Mutations in a nanobody designed against ribosomal protein uS8

The target was uS8, a protein of the small ribosomal subunit, from Candidatus Vogelbacteria. The site comprised one face of a helix and the neighbouring strands, where hydrophobic side chains lay among charged ones.

Target sequence: MTSTDPISNMIIALKNAGMVNKPSTTLPSSKLRLAIAELLVRQGYLDGITKKGKGVKRFMELSLAYKNGKPRIVDVRRVSKPSRRIYKGVRDILSIRQGHGLAVYSTPAGLLTGSEARKANVGGELLFTLW

Starting nanobody sequence: EVQLLESGGGLVQPGGSLRLSCAASGRTDSILVMGWFRQAPGKGREFVATIYLYNGRTYYGDSVKGRFTISRDNSKNTAYLQMNSLRAEDTAVYYCAASSIIIPGPLPPEKYEYWGQGTQVTVSS

In silico complex, binder last:
């Protein structure tokens, strides 16, 4: 039995929901998924998170962000995969200019964008990019 | 349902410090955000601070930046507000609030689902 890739599943779900102009999509809640979702909210790619559910079944509803009727999340790319992890030192952090997309790293300081990781002087695992 | 109980208010001299606590009870596992608001007599409710419970990110109102620190103890479902360098204009009833919603920037008061009863803070010489 191969392990699932919850990061890939999440970012693909966000891309697909935007492609069909859904106002939101619902995913199982987890610490990892909440951390990614919050990062996307603070970077303007999601409009919000609402935690839902009772007992052991916890979900989060992610509100997609749109600009001029078009989704802010256009495409996604999983970079570091369970079968092949991709790590970058602080000197190798991708420098993405404003408006050209987003690279997300897992670092000792948590999930950070490339610019945040450079400010914190940490490297990490390059999880995915999106634009 | 979630219940919030504030404590730690009181009378303090200018330049002094107080630490407010907000204990959450009930269905606290849905809470993502806790925050503090204050209301001085004759004024509207003012945003003070917000903390995200899952990662500890914080936001502060401009009038309290550098003087106040919000923190949390998730094992006790409690948020704290450390208030330093208190001034007369900090006199207000301080309200704890909680929500299951995250949006960009600080959560506005209408998005907070749960509110405490408030605790009085008075800064007077």
């Amino acid at each position: 039995m191969t392990s699932t890739d919850p990061i890939s599943n999440m970012i693909i779900a966000l891309k697909n929901a935007g492609m069909v102009n859904k106002p939101s999509t619902t995913l199982p809640s987890s610490k990892l998924r909440l951390a990614i979702a919050e990062l996307l909210v603070r970077q303007g790619y999601l409009d919000g998170i609402t935690k839902k559910g009772k007992g052991v079944k916890r979900f989060m509803e992610l509100s997609l962000a749109y600009k001029n009727g078009k989704p802010r999340i256009v495409d996604v790319r999983r970079v570091s995969k369970p079968s092949r992890r991709i790590y970058k030192g602080v000197r190798d952090i991708l420098s993405i200019r404003q408006g050209h997309g987003l690279a997300v790293y897992s670092t000792p300081a948590g999930l950070l964008t490339g610019s945040e990781a450079r400010k914190a002087n940490v490297g990490g695992e390059l999880l995915f990019t999106l634009w | 349902e979630v219940q919030l109980l504030e404590s730690g208010g009181g009378l303090v001299q200018p330049g002094g410090s107080l630490r407010l606590s907000c204990a959450a009870s009930g269905r606290t596992d849905s809470i993502l955000v806790m925050g503090w608001f204050r209301q001085a007599p004759g004024k509207g409710r003012e945003f003070v601070a917000t903390i995200y419970l899952y990662n500890g990110r914080t936001y502060y109102g401009d009038s309290v930046k550098g003087r106040f620190t919000i923190s949390r103890d998730n094992s006790k479902n409690t948020a704290y507000l450390q208030m330093n360098s208190l001034r007369a204009e900090d006199t207000a009833v301080y309200y704890c609030a909680a929500s299951s919603i995250i949006i960009p920037g600080p959560l506005p008061p209408e998005k907070y689902e749960y509110w405490g009863q408030g605790t009085q803070v008075t800064v007077s010489s």

All structures and binding changes described here were predicted by a computational model, not observed in experiments. Residues are numbered sequentially along each chain, not by an antibody scheme.

In the starting design, Asp29 of CDR1 formed a salt bridge with target Arg58, and binder Leu32 rested against target Leu34 and Lys51. CDR2 faced the target helix around Glu38. In CDR3, Ser100 and Ile102 made backbone-to-backbone hydrogen bonds with target Lys51 and Ile49, respectively. Each variant was made from, and compared with, the best design so far, called the working design.

Ser30→Asn, in CDR1, gave a better predicted binder. Serine had only grazed target Lys51, whereas asparagine lay against Lys51 and Lys52 and hydrogen-bonded to the backbone of target Gly53. The longer amide side chain probably reached strand residues that serine could not. The mutation was kept.

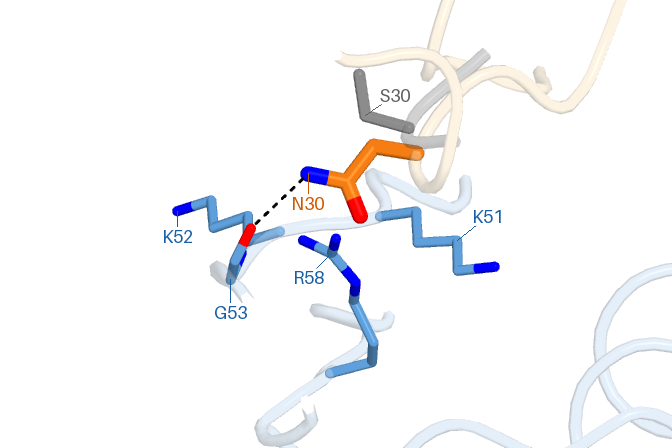
Ser30→Asn, with the old side chain in gray, the new one in orange, and target Lys51, Lys52, Gly53 and Arg58 in blue. These views use one predicted model apiece and draw its polar contacts as dashes; a bond that most other predictions lack is treated as absent in the text.

Tyr54→Arg in CDR2, together with Ile101→Arg in CDR3, was predicted to weaken binding greatly. The tyrosine had covered target Leu34, Ala35 and Glu38, and the isoleucine had touched target Thr50. The variant could not be placed reliably on the target. Two added positive charges may have suited this lysine- and arginine-rich site poorly, but their effects could not be separated.

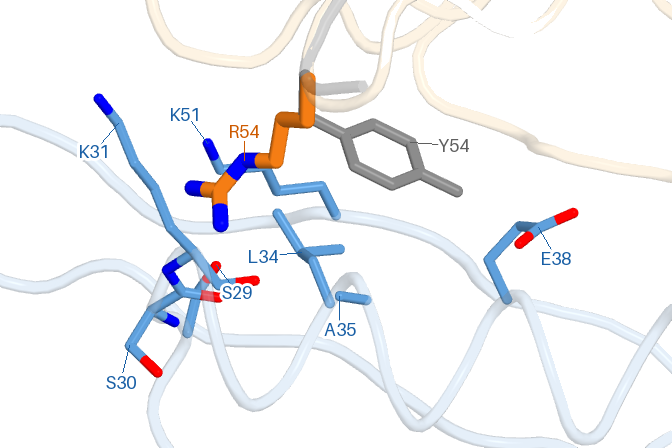
Tyr54→Arg, laid onto the earlier design's pose, near target Leu34, Ala35 and Glu38.

With Ile102→Leu in CDR3, the modelled interaction got stronger. Leucine preserved the backbone hydrogen bond and packing with target Ile49 and also reached Glu38 and Val41 on the helix. Binder Asn55 gained packing and a hydrogen bond with target Glu38. Branching farther from the backbone apparently let leucine span strand and helix, and it joined the working design.

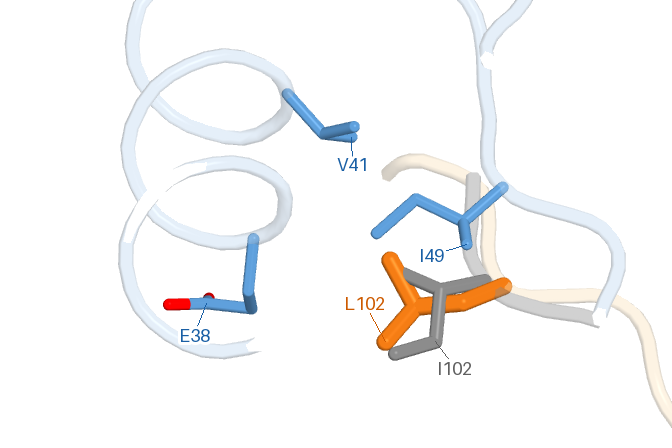
Ile102→Leu beside target Glu38, Val41 and Ile49.

The reversion Asn30→Ser produced a large predicted loss. In the working design, asparagine had contacted target Lys51 and Lys52 and hydrogen-bonded to both Arg58 and the Gly53 backbone. Serine again only brushed Lys51, and binder Ile101 lost contact with target Thr50. This supported the value of the amide's reach, and Asn30 stayed.

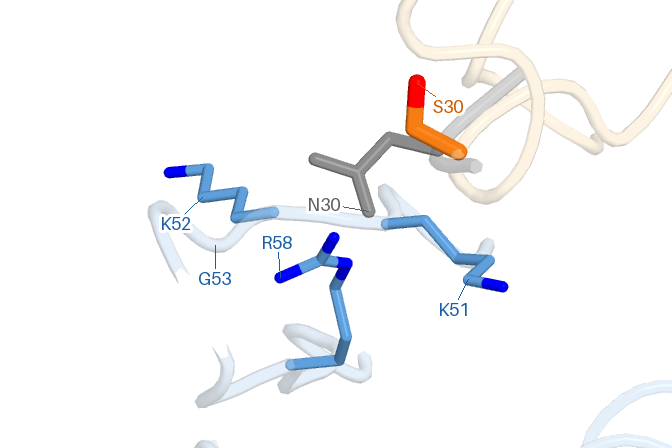
Asn30→Ser with target Lys51, Lys52, Gly53 and Arg58.

Leu102→Glu made the nanobody far less likely to bind, by the model. No dependable bound arrangement emerged. Leucine had sat among target Glu38, Val41 and Ile49, so glutamate would presumably have pressed a carboxylate against two hydrophobic side chains and a like charge.

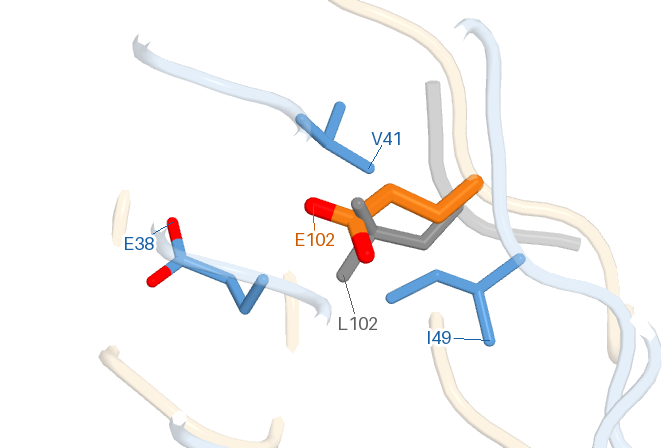
Leu102→Glu, superimposed on the earlier design's pose, with target Glu38, Val41 and Ile49.

Met34→Tyr in CDR1 and Tyr52→Glu in CDR2 together brought a predicted gain. Neither binder position was in steady contact with the target immediately before or after the change, and binder Tyr54 lost its contact with target Ala35. The contacts therefore did not explain the gain, and neither mutation could be credited alone. Both were carried forward.

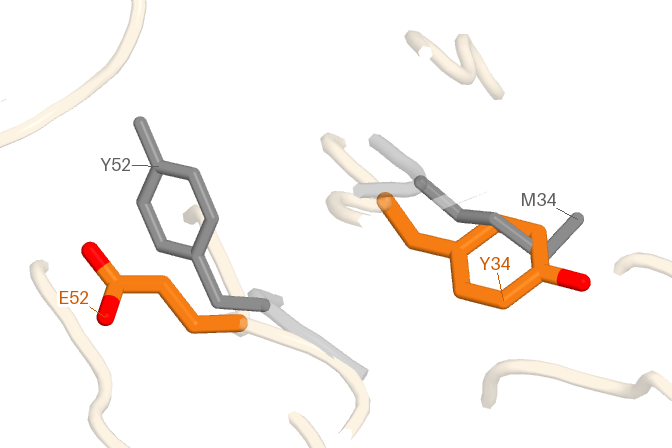
Met34→Tyr and Tyr52→Glu, with no target residue close enough to be drawn.

Ser100→Asn, in CDR3, left predicted binding about the same. The backbone-to-backbone hydrogen bond with target Lys51 persisted, and asparagine added another bond to that residue's backbone. The new bond may have done little more than replace one to water. Ser100 was retained.

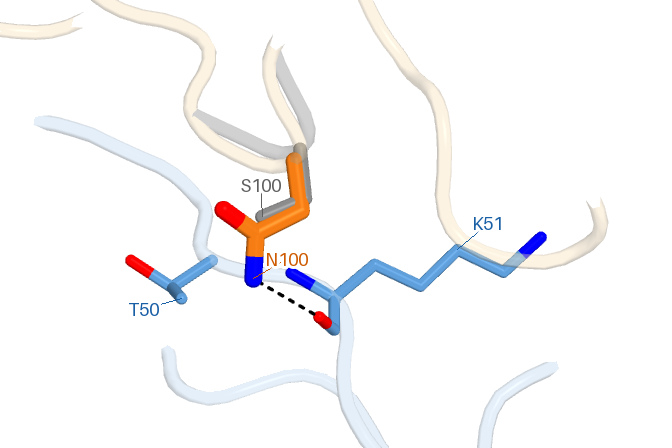
Ser100→Asn next to target Thr50 and Lys51.

The variant combining Asn30→Asp with Leu102→Ile was a much poorer predicted binder. Aspartate exchanged packing against target Lys51 and Lys52 for a salt bridge with Arg58. Isoleucine held on to target Ile49 but no longer reached Glu38 or Val41. Elsewhere, binder Leu32 lost contact with target Ile49, and binder Glu52 came near the like-charged target Glu38. The lost helix contacts probably contributed, given the earlier comparison of isoleucine and leucine.

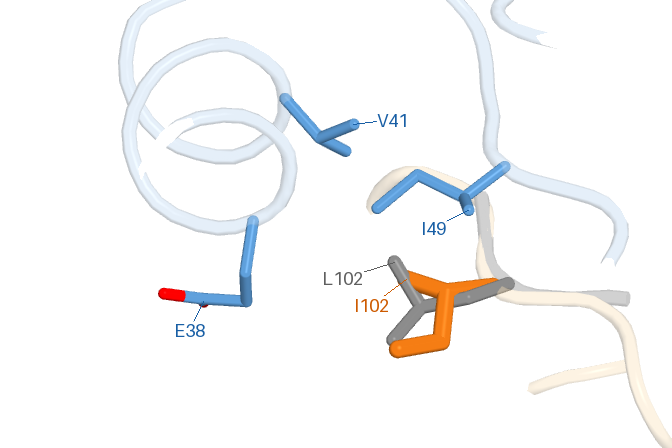
Leu102→Ile with target Glu38, Val41 and Ile49.

Pairing Asn30→Asp with Leu32→Ile, both in CDR1, was predicted to weaken binding. Asp30 again traded the lysine contacts for a salt bridge with target Arg58, while Ile32 touched target Ile49 and Lys51 but not Leu34. Binder Glu52 again approached target Glu38. A new backbone hydrogen bond from binder Ile31 to target Lys51, and contact between binder Tyr54 and target Lys31, apparently did not compensate.

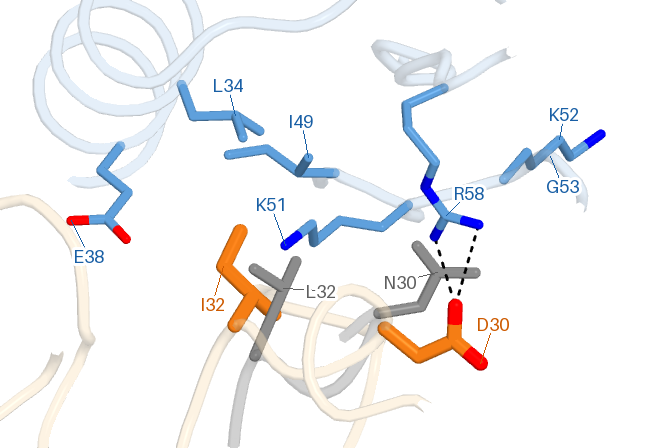
Leu32→Ile and Asn30→Asp among target Leu34, Ile49, Lys51, Lys52 and Arg58.

After Ile101→Gln, the modelled interaction was essentially unchanged. Glutamine lay against target Thr50 as isoleucine had, suggesting that this contact did not require a strongly hydrophobic residue. The working design kept Ile101.

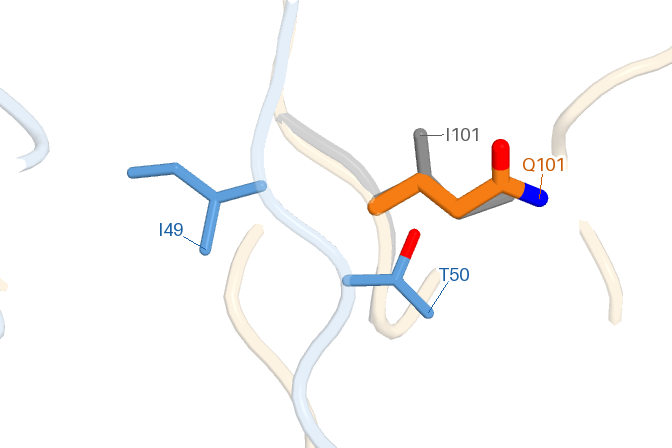
Ile101→Gln beside target Ile49 and Thr50.

Leu32→Asp led to a large predicted loss. Leucine had nestled against target Leu34, Ile49 and Lys51, whereas the variant had no convincing docked position. A short, charged side chain is costly to remove from water and was probably a poor match for this largely nonpolar patch, despite the nearby lysine.

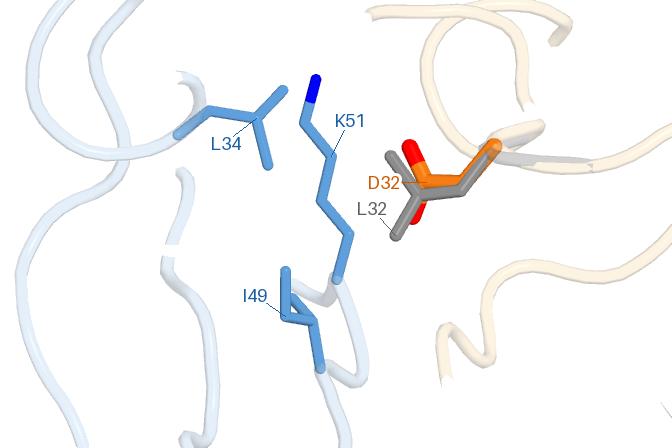
Leu32→Asp, laid onto the earlier design's pose, with target Leu34, Ile49 and Lys51.

Leu32→Ile alone yielded a poorer predicted binder. Contact with target Leu34 was again lost, while Ile49 and Lys51 remained covered. Binder Tyr54 picked up target Lys31 and Ala35, but binder Asn55 lost its hydrogen bond to target Glu38, binder Glu52 neared that same glutamate, and binder Ile101 left target Thr50. Because the two side chains are isomers, shape appeared to matter here as well as hydrophobicity.

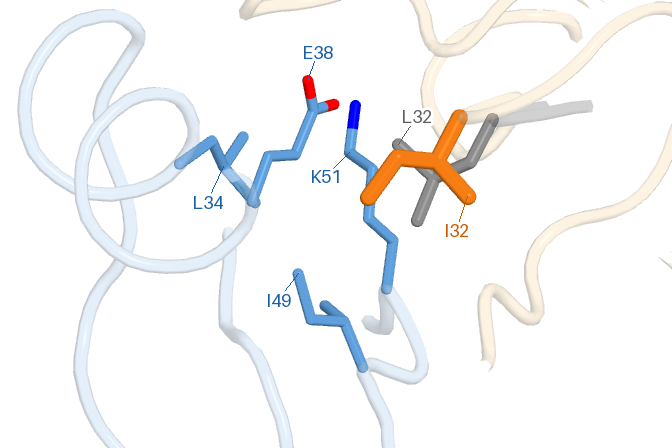
Leu32→Ile with target Leu34, Glu38, Ile49 and Lys51.

With Asp29→Ser in CDR1, the modelled interaction got much weaker. The backbone hydrogen bond to target Lys51 survived, but the salt bridge and packing with target Arg58 gave way to a hydrogen bond. Binder Asn55 also lost its packing against target Glu38. A neutral hydroxyl seemed a poor substitute for a carboxylate opposite the arginine.

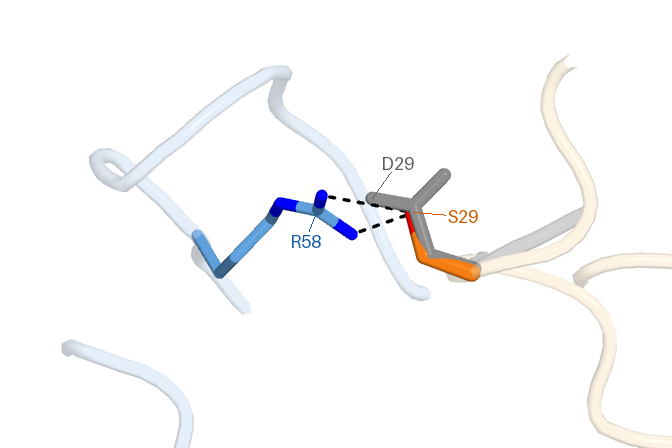
Asp29→Ser with target Arg58.

Leu32→Asn combined with Ile101→Leu was far less likely to bind, by the model. The original residues had contacted target Leu34, Ile49 and Lys51 (from position 32) and Thr50 (from position 101), and the variant could not be positioned with confidence. A polar residue at position 32 was the likelier cause, given the aspartate result, although neither mutation was tested alone.

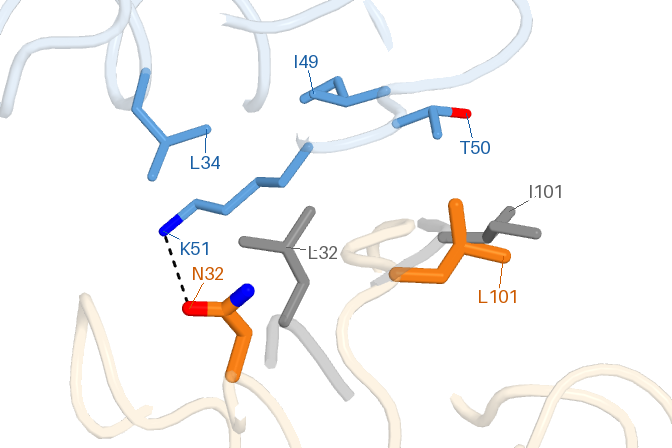
Leu32→Asn and Ile101→Leu near target Leu34, Ile49, Thr50 and Lys51.

Ser100→Thr made no appreciable difference to predicted binding and was not adopted. Threonine maintained the backbone hydrogen bond with target Lys51, as serine and asparagine had, consistent with a position that acted mainly through its backbone.

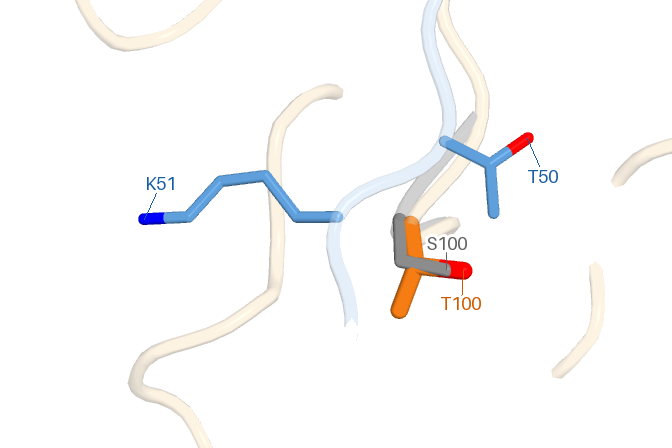
Ser100→Thr next to target Thr50 and Lys51.

Leu102→Pro was predicted to weaken binding sharply. Leucine had packed against target Glu38, Val41 and Ile49 and paired with the Ile49 backbone, but no reliable complex was obtained with proline. Proline lacks an amide hydrogen and constrains the chain, so it probably disrupted that pairing while also reaching less far.

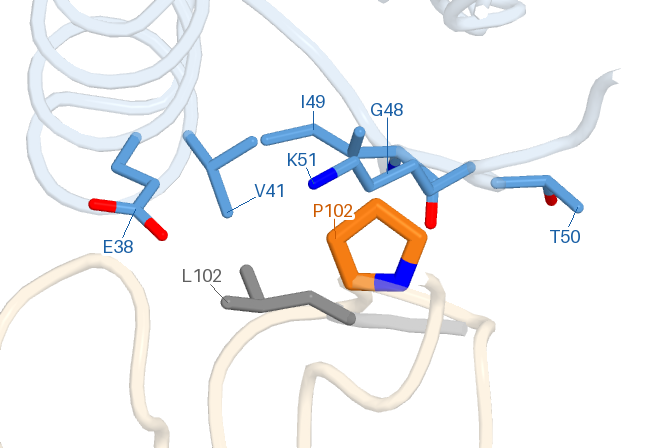
Leu102→Pro, superimposed on the earlier design's pose, near target Glu38, Val41 and Ile49.

The best design overall carried Ser30→Asn, Met34→Tyr, Tyr52→Glu and Ile102→Leu. It was a far better predicted binder than the starting nanobody, and its interface was modelled with confidence.

Final sequence: EVQLLESGGGLVQPGGSLRLSCAASGRTDNILVYGWFRQAPGKGREFVATIELYNGRTYYGDSVKGRFTISRDNSKNTAYLQMNSLRAEDTAVYYCAASSILIPGPLPPEKYEYWGQGTQVTVSS

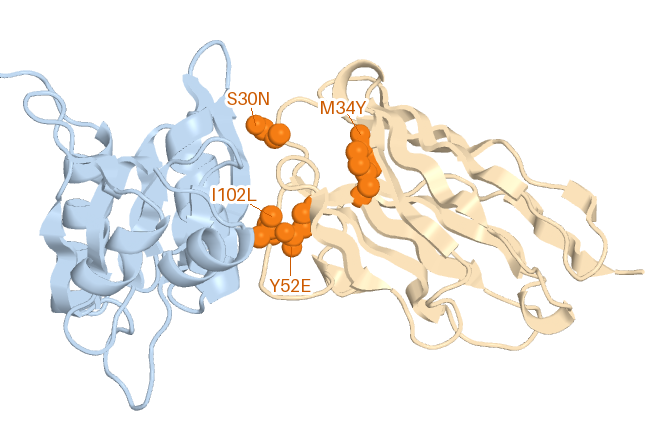
The final complex, with the target in pale blue, the binder in pale orange and the side chains that differ from the start as orange spheres.

Taken together, the predictions favored a binder that paired with the target's strand backbone at Ile49 and Lys51, through CDR3 positions 102 and 100, and bridged from strand to helix with leucines at positions 32 and 102. In CDR1 they favored aspartate at position 29, opposite target Arg58, and asparagine at position 30, against target Lys51 and Lys52. Binder Tyr54, Asn55 and Pro104 supplied further helix contacts, and binder Tyr34 and Glu52 were favored as a pair for unexplained reasons. Position 100 tolerated asparagine or threonine, and position 101 glutamine. The predictions argued against serine at position 29 or 30, isoleucine or an acidic residue in place of either leucine, proline at position 102, and arginines introduced together at positions 54 and 101.